# Mutating a minibinder against desulfoferrodoxin

The target is desulfoferrodoxin from Lachnospiraceae: MVKFFKCNTCGNFVETIYKTPVPMMCCGQKMEEIVANTVDAAFEKHIPDVKIDGDTIHVQVGSVIHPMTEEHYIQWVLVETEKGIQRKDLKPNEEPVADFVIKDDKAIAVYAYCNLHGLWKFEIK

The starting minibinder is: YTQEEVDRALAVLERHRREGRELHFEQFAELMLERFTRAFERQGNEAALADFLRRFRRIVLGQ

Folding the sequences together gives this model.
């Protein structure tokens, strides 16, 4: 299971490959675990809208298109699978969409990160 | 949460149901119920809570 952490001082953002119980420290403080679907913001614009077509996973963020401005945009989309992860970075003024190809694998969850409203997740299981 | 935000979320919930997207419907419904209820209760906004629950039940239960 992927986990994400952020330093609230400098903005370092990490995804762990393996996480032990030992706290990760940045700027003299514990990095904060960023937990999906915990920010009070528009669910319909943030939860990934996922369509699976064979080996292709089509993701739009969200069921209603999220803004993609310089000040407010989806920074990346990530698919967690049984065998690994794929992440695609997005830039302002692009559409908040990404396609992933997985083969001989099974999608578990899709994540999206908003620069203002944090981490959002759709579970496929 | 504003009335417009609630309206948009409910419209999406209804769309997921109409289009047969059961996994999206279930996850959206669960999150929506928890968050809107919590927010309106914390604010003491009984009218908004009652309106939301009435509209939510109509979509979920078909009433």
């Amino acid at each position: 299971m992927v986990k994400f952490f952020k330093c609230n001082t400098c903005g370092n953002f990490v995804e762990t490959i393996y996480k032990t119980p030992v706290p990760m420290m940045c700027c003299g403080q514990k990095m904060e675990e960023i937990v999906a679907n915990t920010v009070d913001a528009a669910f319909e614009k943030h939860i990934p809208d996922v369509k699976i077509d064979g080996d292709t996973i089509h993701v739009q963020v969200g069921s209603v298109i999220h803004p993609m401005t310089e000040e407010h945009y989806i920074q990346w989309v990530l698919v967690e699978t049984e065998k690994g992860i794929q992440r695609k970075d997005l830039k302002p003024n692009e559409e908040p969409v990404a396609d992933f190809v997985i083969k001989d694998d099974k999608a578990i969850a899709v994540y999206a990160y908003c620069n203002l409203h944090g981490l959002w997740k759709f579970e496929i299981k | 949460y504003t009335q417009e935000e609630v309206d948009r979320a409910l419209a999406v919930l209804e769309r997921h149901r109409r289009e047969g997207r059961e996994l999206h419907f279930e996850q959206f419904a669960e999150l929506m119920l928890e968050r809107f209820t919590r927010a309106f209760e914390r604010q003491g906004n009984e009218a908004a809570l009652a309106d939301f629950l009435r509209r939510f039940r109509r979509i979920v239960l078909g009433q």

All structures and binding effects described here are predicted by computation, and none has been measured.

## Between the target's N37 loop and S63

Round 1 makes the mutation L31K in the binder's helix 2, where leucine rests against the target's F43 and I47. Predicted affinity is higher, and the variant becomes the current lead. Lysine keeps the F43 contact, gives up I47 and forms a hydrogen bond to the backbone of the target's N37. Elsewhere, binder R8 reaches target V64, while binder R35 loses target T38 and binder R38 loses its salt bridge to target D40. Lysine probably suits this spot because its hydrocarbon stem can lie on a ring while its amine reaches a backbone carbonyl.

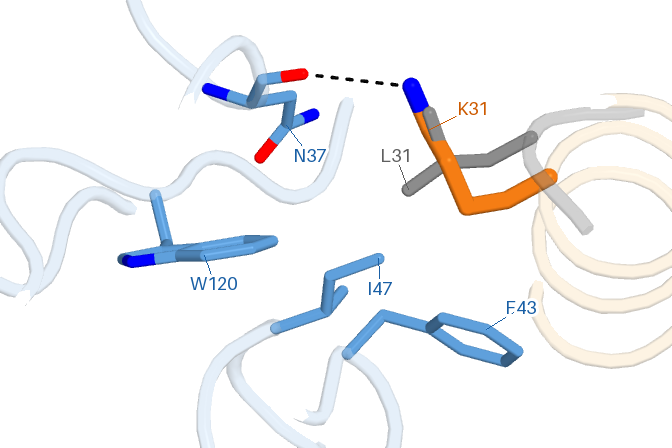
L31K beside target N37, F43, I47 and W120, with the old side chain in gray, the new one in orange and target residues in blue. These views use one predicted model apiece and draw its polar contacts as dashes; the text goes by what most predictions agree on, which may be fewer bonds.

Round 2 tries V12A in helix 1, where valine touches the target's S63. The variant is predicted to bind much more weakly and is dropped. Alanine only grazes target E44 and S63, and the hydrogen bonds from binder R15 and K31 to the target backbone disappear. The cost may lie more in those indirect losses than in valine's own small contact.

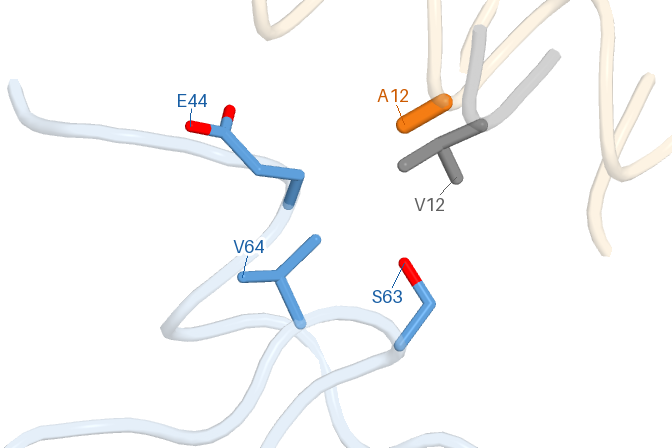
V12A with target E44, S63 and V64.

Round 3 introduces R35Q in helix 2. The arginine forms hydrogen bonds to the backbone of target N37 and V39, makes a salt bridge with D40 and leans on F43. Predicted binding is improved, so R35Q joins L31K in the current lead. Glutamine stays on F43 and makes hydrogen bonds to D40 and the backbone of A41, while binder K31 reaches target I47. A shorter, neutral side chain may fit better next to the positive K31, even at the price of a salt bridge.

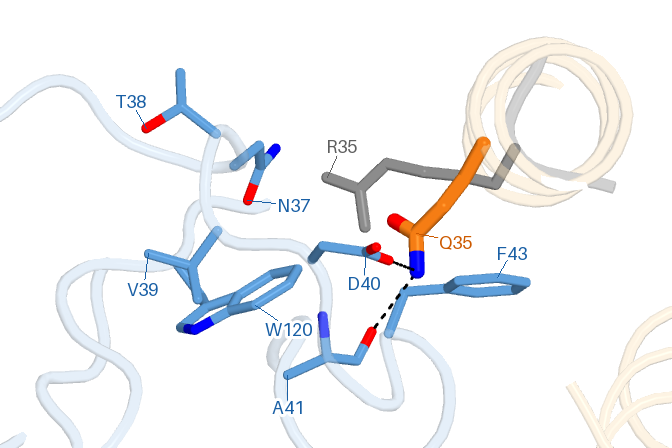
R35Q with the target's N37 to A41 loop, F43 and W120.

## The target's C-terminal end

In round 4 the mutation is Q27E. This helix 2 glutamine lies against target F122 and E123 and forms a hydrogen bond to the E123 backbone. Predicted affinity is far lower, and Q27 stays. Glutamate retains only F122, and binder L23 slips off target I124. The two side chains are nearly the same shape, so chemistry is the likely cause: glutamate cannot donate a hydrogen bond as the amide can, and it brings a negative charge close to the acidic E123.

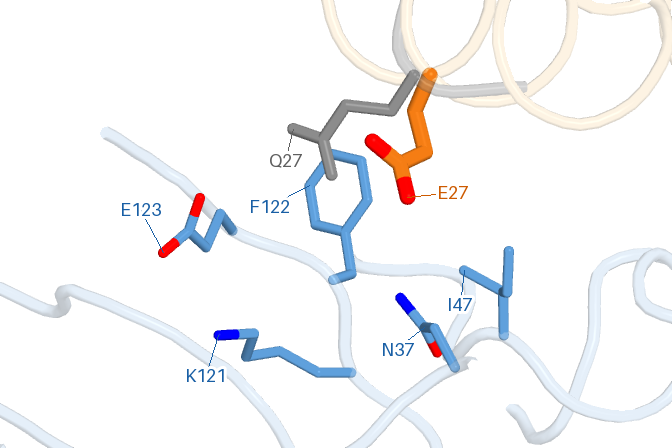
Q27E with target N37, I47, K121, F122 and E123.

Round 5 tests L23Q, one helical turn earlier, where leucine sits on target F122 and I124. Predicted binding is essentially unchanged, and the current lead keeps its leucine. Glutamine holds on to F122 and exchanges I124 for target K125, including a hydrogen bond to its backbone. The new polar contact seems roughly to offset the lost hydrophobic one.

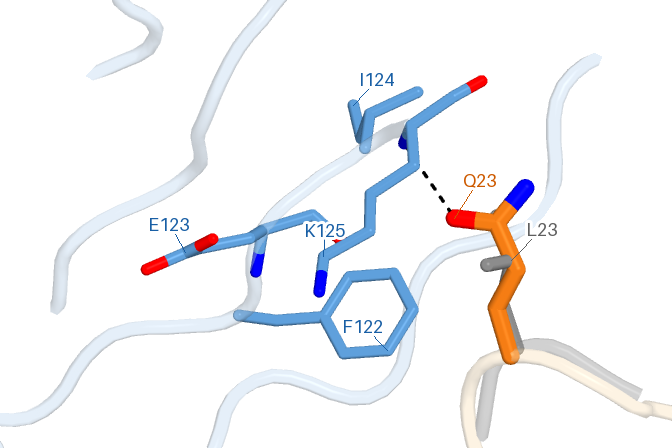
L23Q with target F122, E123, I124 and K125.

## The binder's helix 1

Round 6 makes A9F, at an alanine that touches the target's F43. Predicted binding is sharply reduced, and the mutation is set aside. The variant has no reliably modelled placement on the target, so its contacts cannot be read. A plausible explanation is that a phenyl ring needs more room than the gap beside F43 offers.

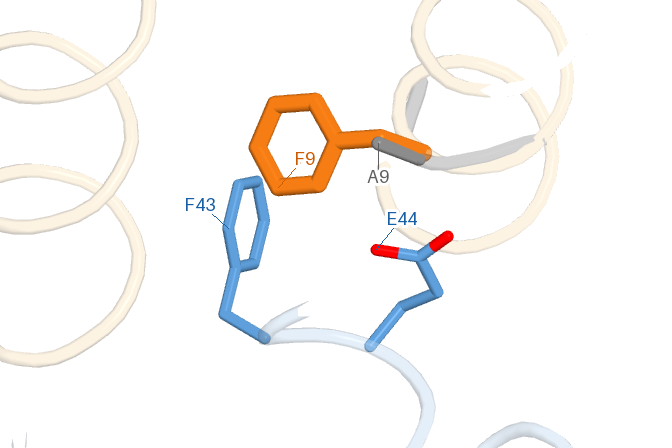
A9F laid onto the earlier design's pose, with target F43 and E44.

Round 7 applies V12A to a current lead that now includes R35Q, with valine again touching target S63. Predicted affinity is about the same, and valine is retained. Alanine brushes target E44 and V64. Binder R8 picks up target K45 and binder F28 picks up target S63, while binder K31 and Q35 lose I47 and F43 respectively. The hydrogen bonds lost in round 2 are not lost here, which may explain the difference. The cost of this mutation appears to depend on the rest of the design.

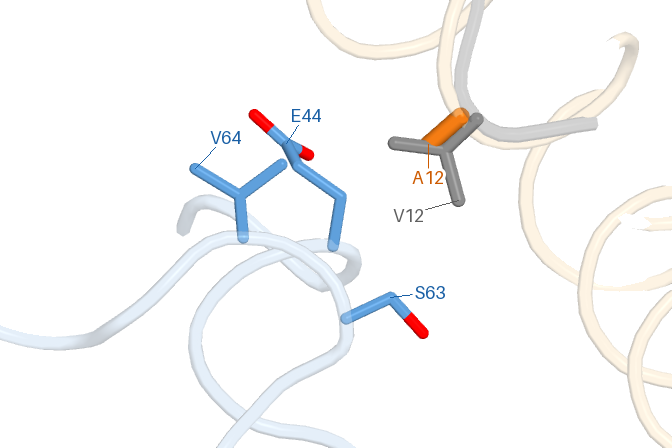
V12A with target E44, S63 and V64.

## The binder's loop and helix 2

Round 8 tries R21L in the loop between helices 1 and 2. The arginine makes a salt bridge with target D49 and a hydrogen bond to the V50 backbone, and it lies against K51 despite their shared positive charge. The variant is predicted to bind more weakly and is not kept. Leucine finds no stable contact with the target, suggesting that arginine's polar interactions outweigh any repulsion from K51.

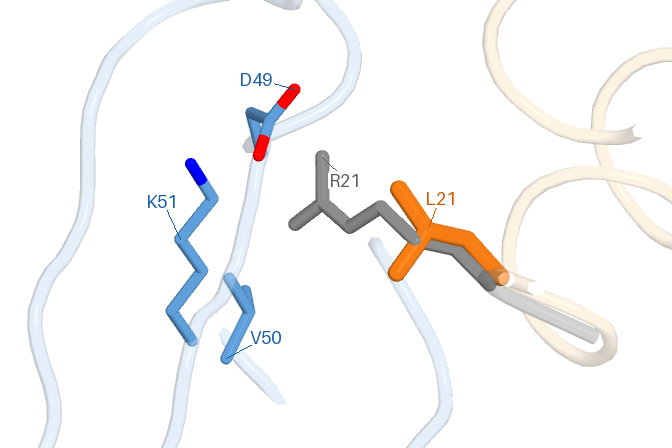
R21L with target D49, V50 and K51.

Round 9 brings M32A to helix 2, where methionine rests on the target's F43. This design is predicted to bind more tightly, and the current lead now carries L31K, R35Q and M32A. Alanine still touches F43. Binder K31 loses target I47, and binder R21 is no longer close to the charge of target K51. The contacts do not clearly explain the gain, though alanine favors helices and has no flexible side chain to immobilize on binding.

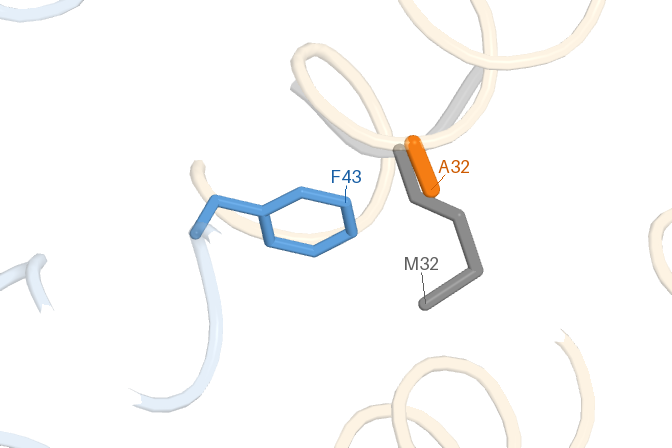
M32A with target F43.

Round 10 tests R21Y, replacing the loop arginine that engages target D49, V50 and K51. Predicted affinity is lower, so R21 remains. Tyrosine lies against K51, and binder Y1 gains contact with target D40, but the salt bridge and backbone hydrogen bond are gone. An aromatic ring beside the lysine apparently cannot make up for them.

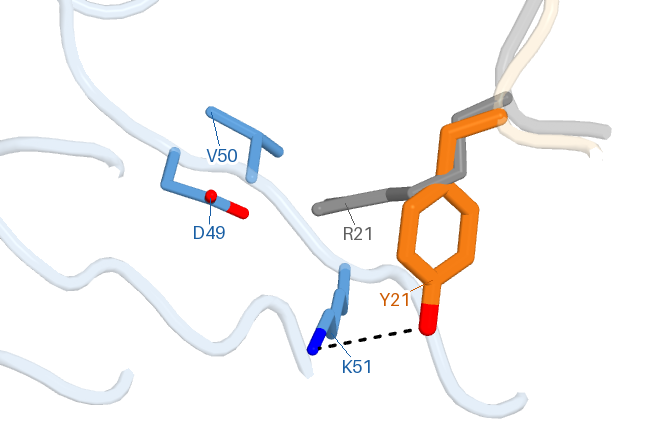
R21Y with target D49, V50 and K51.

Round 11 makes H24E in helix 2. Histidine forms a hydrogen bond to the backbone of target V50 and nestles against V50 and F122. Predicted binding is greatly reduced, and the variant is discarded. Glutamate touches only F122. Among smaller shifts, binder Q35 loses target F43 and binder R21 nears the charge of target K51. Losing V50 is the likely problem, since a carboxylate cannot donate a hydrogen bond to a backbone carbonyl, and the nearby target D49 may repel it as well.

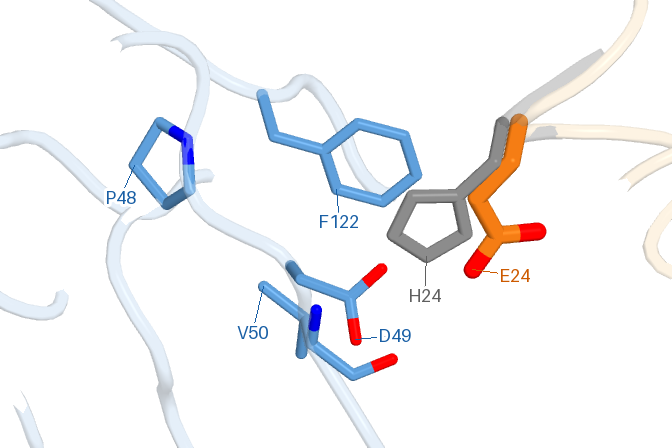
H24E with target P48, D49, V50 and F122.

In round 12 the mutation is R21M, again at the arginine that pairs with target D49, bonds to the V50 backbone and touches K51. Predicted affinity is lower, and the current lead stands. Methionine keeps only the K51 contact. It mimics arginine's long, flexible stem without the charged tip, so together with leucine and tyrosine it points to that tip as the useful part.

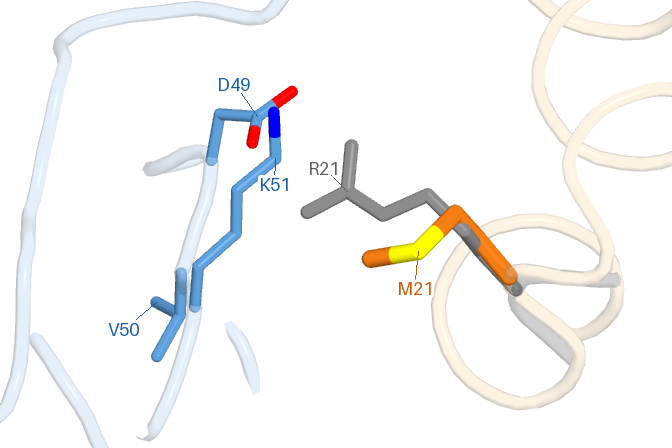
R21M with target D49, V50 and K51.

## The target's F43 patch and V50 strand

Round 13 tries A9I, at the helix 1 alanine that meets target F43. The variant is predicted to bind far more weakly, so alanine stays. Isoleucine touches both F43 and E44, but binder V12 loses E44 and binder F36 loses F43. As with phenylalanine, the extra bulk probably does not fit, and here it seems to push neighboring residues off the target.

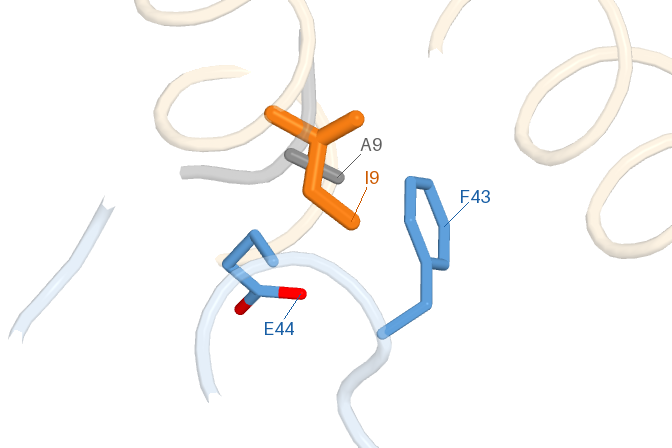
A9I with target F43 and E44.

Round 14 introduces F36M in helix 2, where the binder's phenylalanine contacts the target's F43. Predicted binding is reduced, and the mutation is not carried forward. Methionine still reaches F43. Binder F28 loses target I47, while binder K31 gains it and binder H24 gains target D49. A rigid aromatic ring may complement F43, and brace the surrounding residues, better than a flexible chain does.

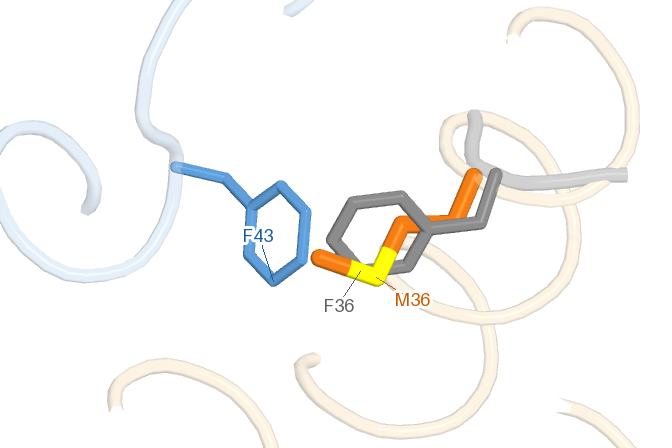
F36M with target F43.

Round 15 tests H24R, at the histidine that lies against target V50 and F122 and bonds to the V50 backbone. Predicted affinity is much lower, and H24 is kept. Arginine stays on F122, makes a salt bridge with target D49 and forms hydrogen bonds to S63 and the backbone of I47 and P48. Like glutamate, however, it loses V50. With both charges faring badly, histidine's compact fit against V50 seems to matter more than added polar contacts.

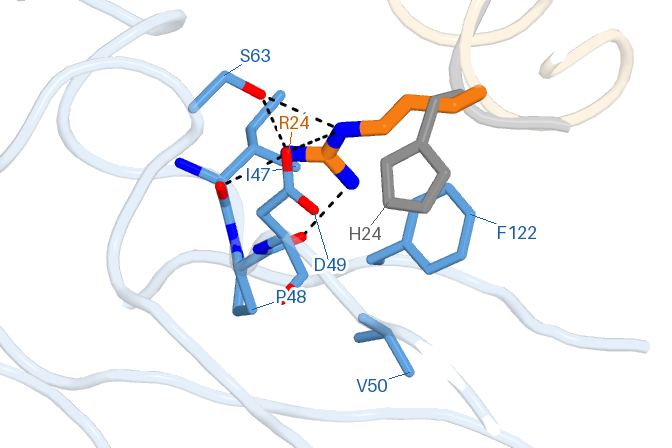
H24R with target I47, P48, D49, V50, S63 and F122.

Round 16 makes F28R in helix 2, where phenylalanine spans target F43, E44 and I47. Predicted binding is severely reduced, and the variant is rejected. No dependable bound arrangement emerges for it. Most likely a charged, flexible side chain cannot replace a ring in this largely hydrophobic patch.

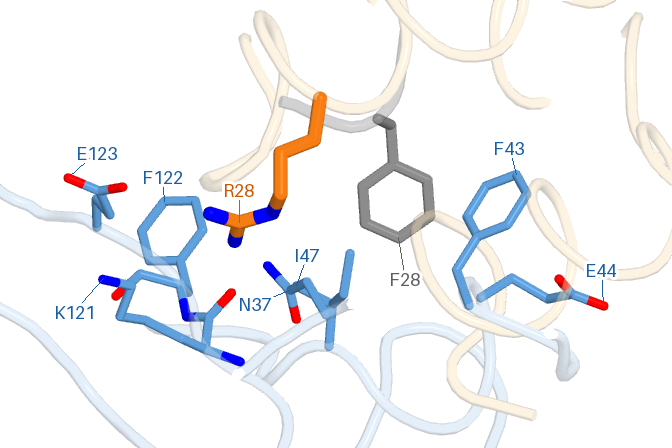
F28R laid onto the earlier design's pose, with target N37, F43, E44, I47, K121, F122 and E123.

## What this target wants from a binder

The best design overall is the lead from round 9, combining L31K, R35Q and M32A. Its interface is modelled with confidence, and its predicted affinity is far higher than that of the starting design.

Its sequence is: YTQEEVDRALAVLERHRREGRELHFEQFAEKALEQFTRAFERQGNEAALADFLRRFRRIVLGQ

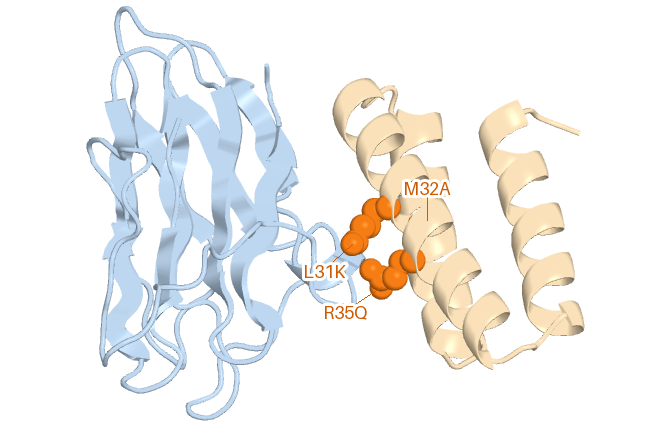
The whole final complex, with the target in pale blue, the binder in pale orange and the side chains that differ from the start as orange spheres.

The predictions favor a close, uncrowded fit around the target's F43: aromatic rings at binder positions 28 and 36, and small alanines at 9 and 32. At the rim of this patch they favor side chains that touch F43 while forming hydrogen bonds to the target backbone, with lysine at 31 reaching N37 and glutamine at 35 reaching A41.

Along the target's strands, the predictions favor arginine at binder position 21 for D49 and the V50 backbone, histidine at 24 for V50 and F122, and glutamine at 27 for F122 and the E123 backbone. Position 23 accepts leucine or glutamine. Valine is the safer choice at 12, since alanine is tolerated in only one of the two settings tried. Binder Y1, R8, R15 and H16 also contact the target, but their importance is untested.

The predictions argue against bulk at binder position 9, uncharged replacements at 21, glutamate or arginine at 24, a negative charge at 27, and giving up the rings at 28 or 36.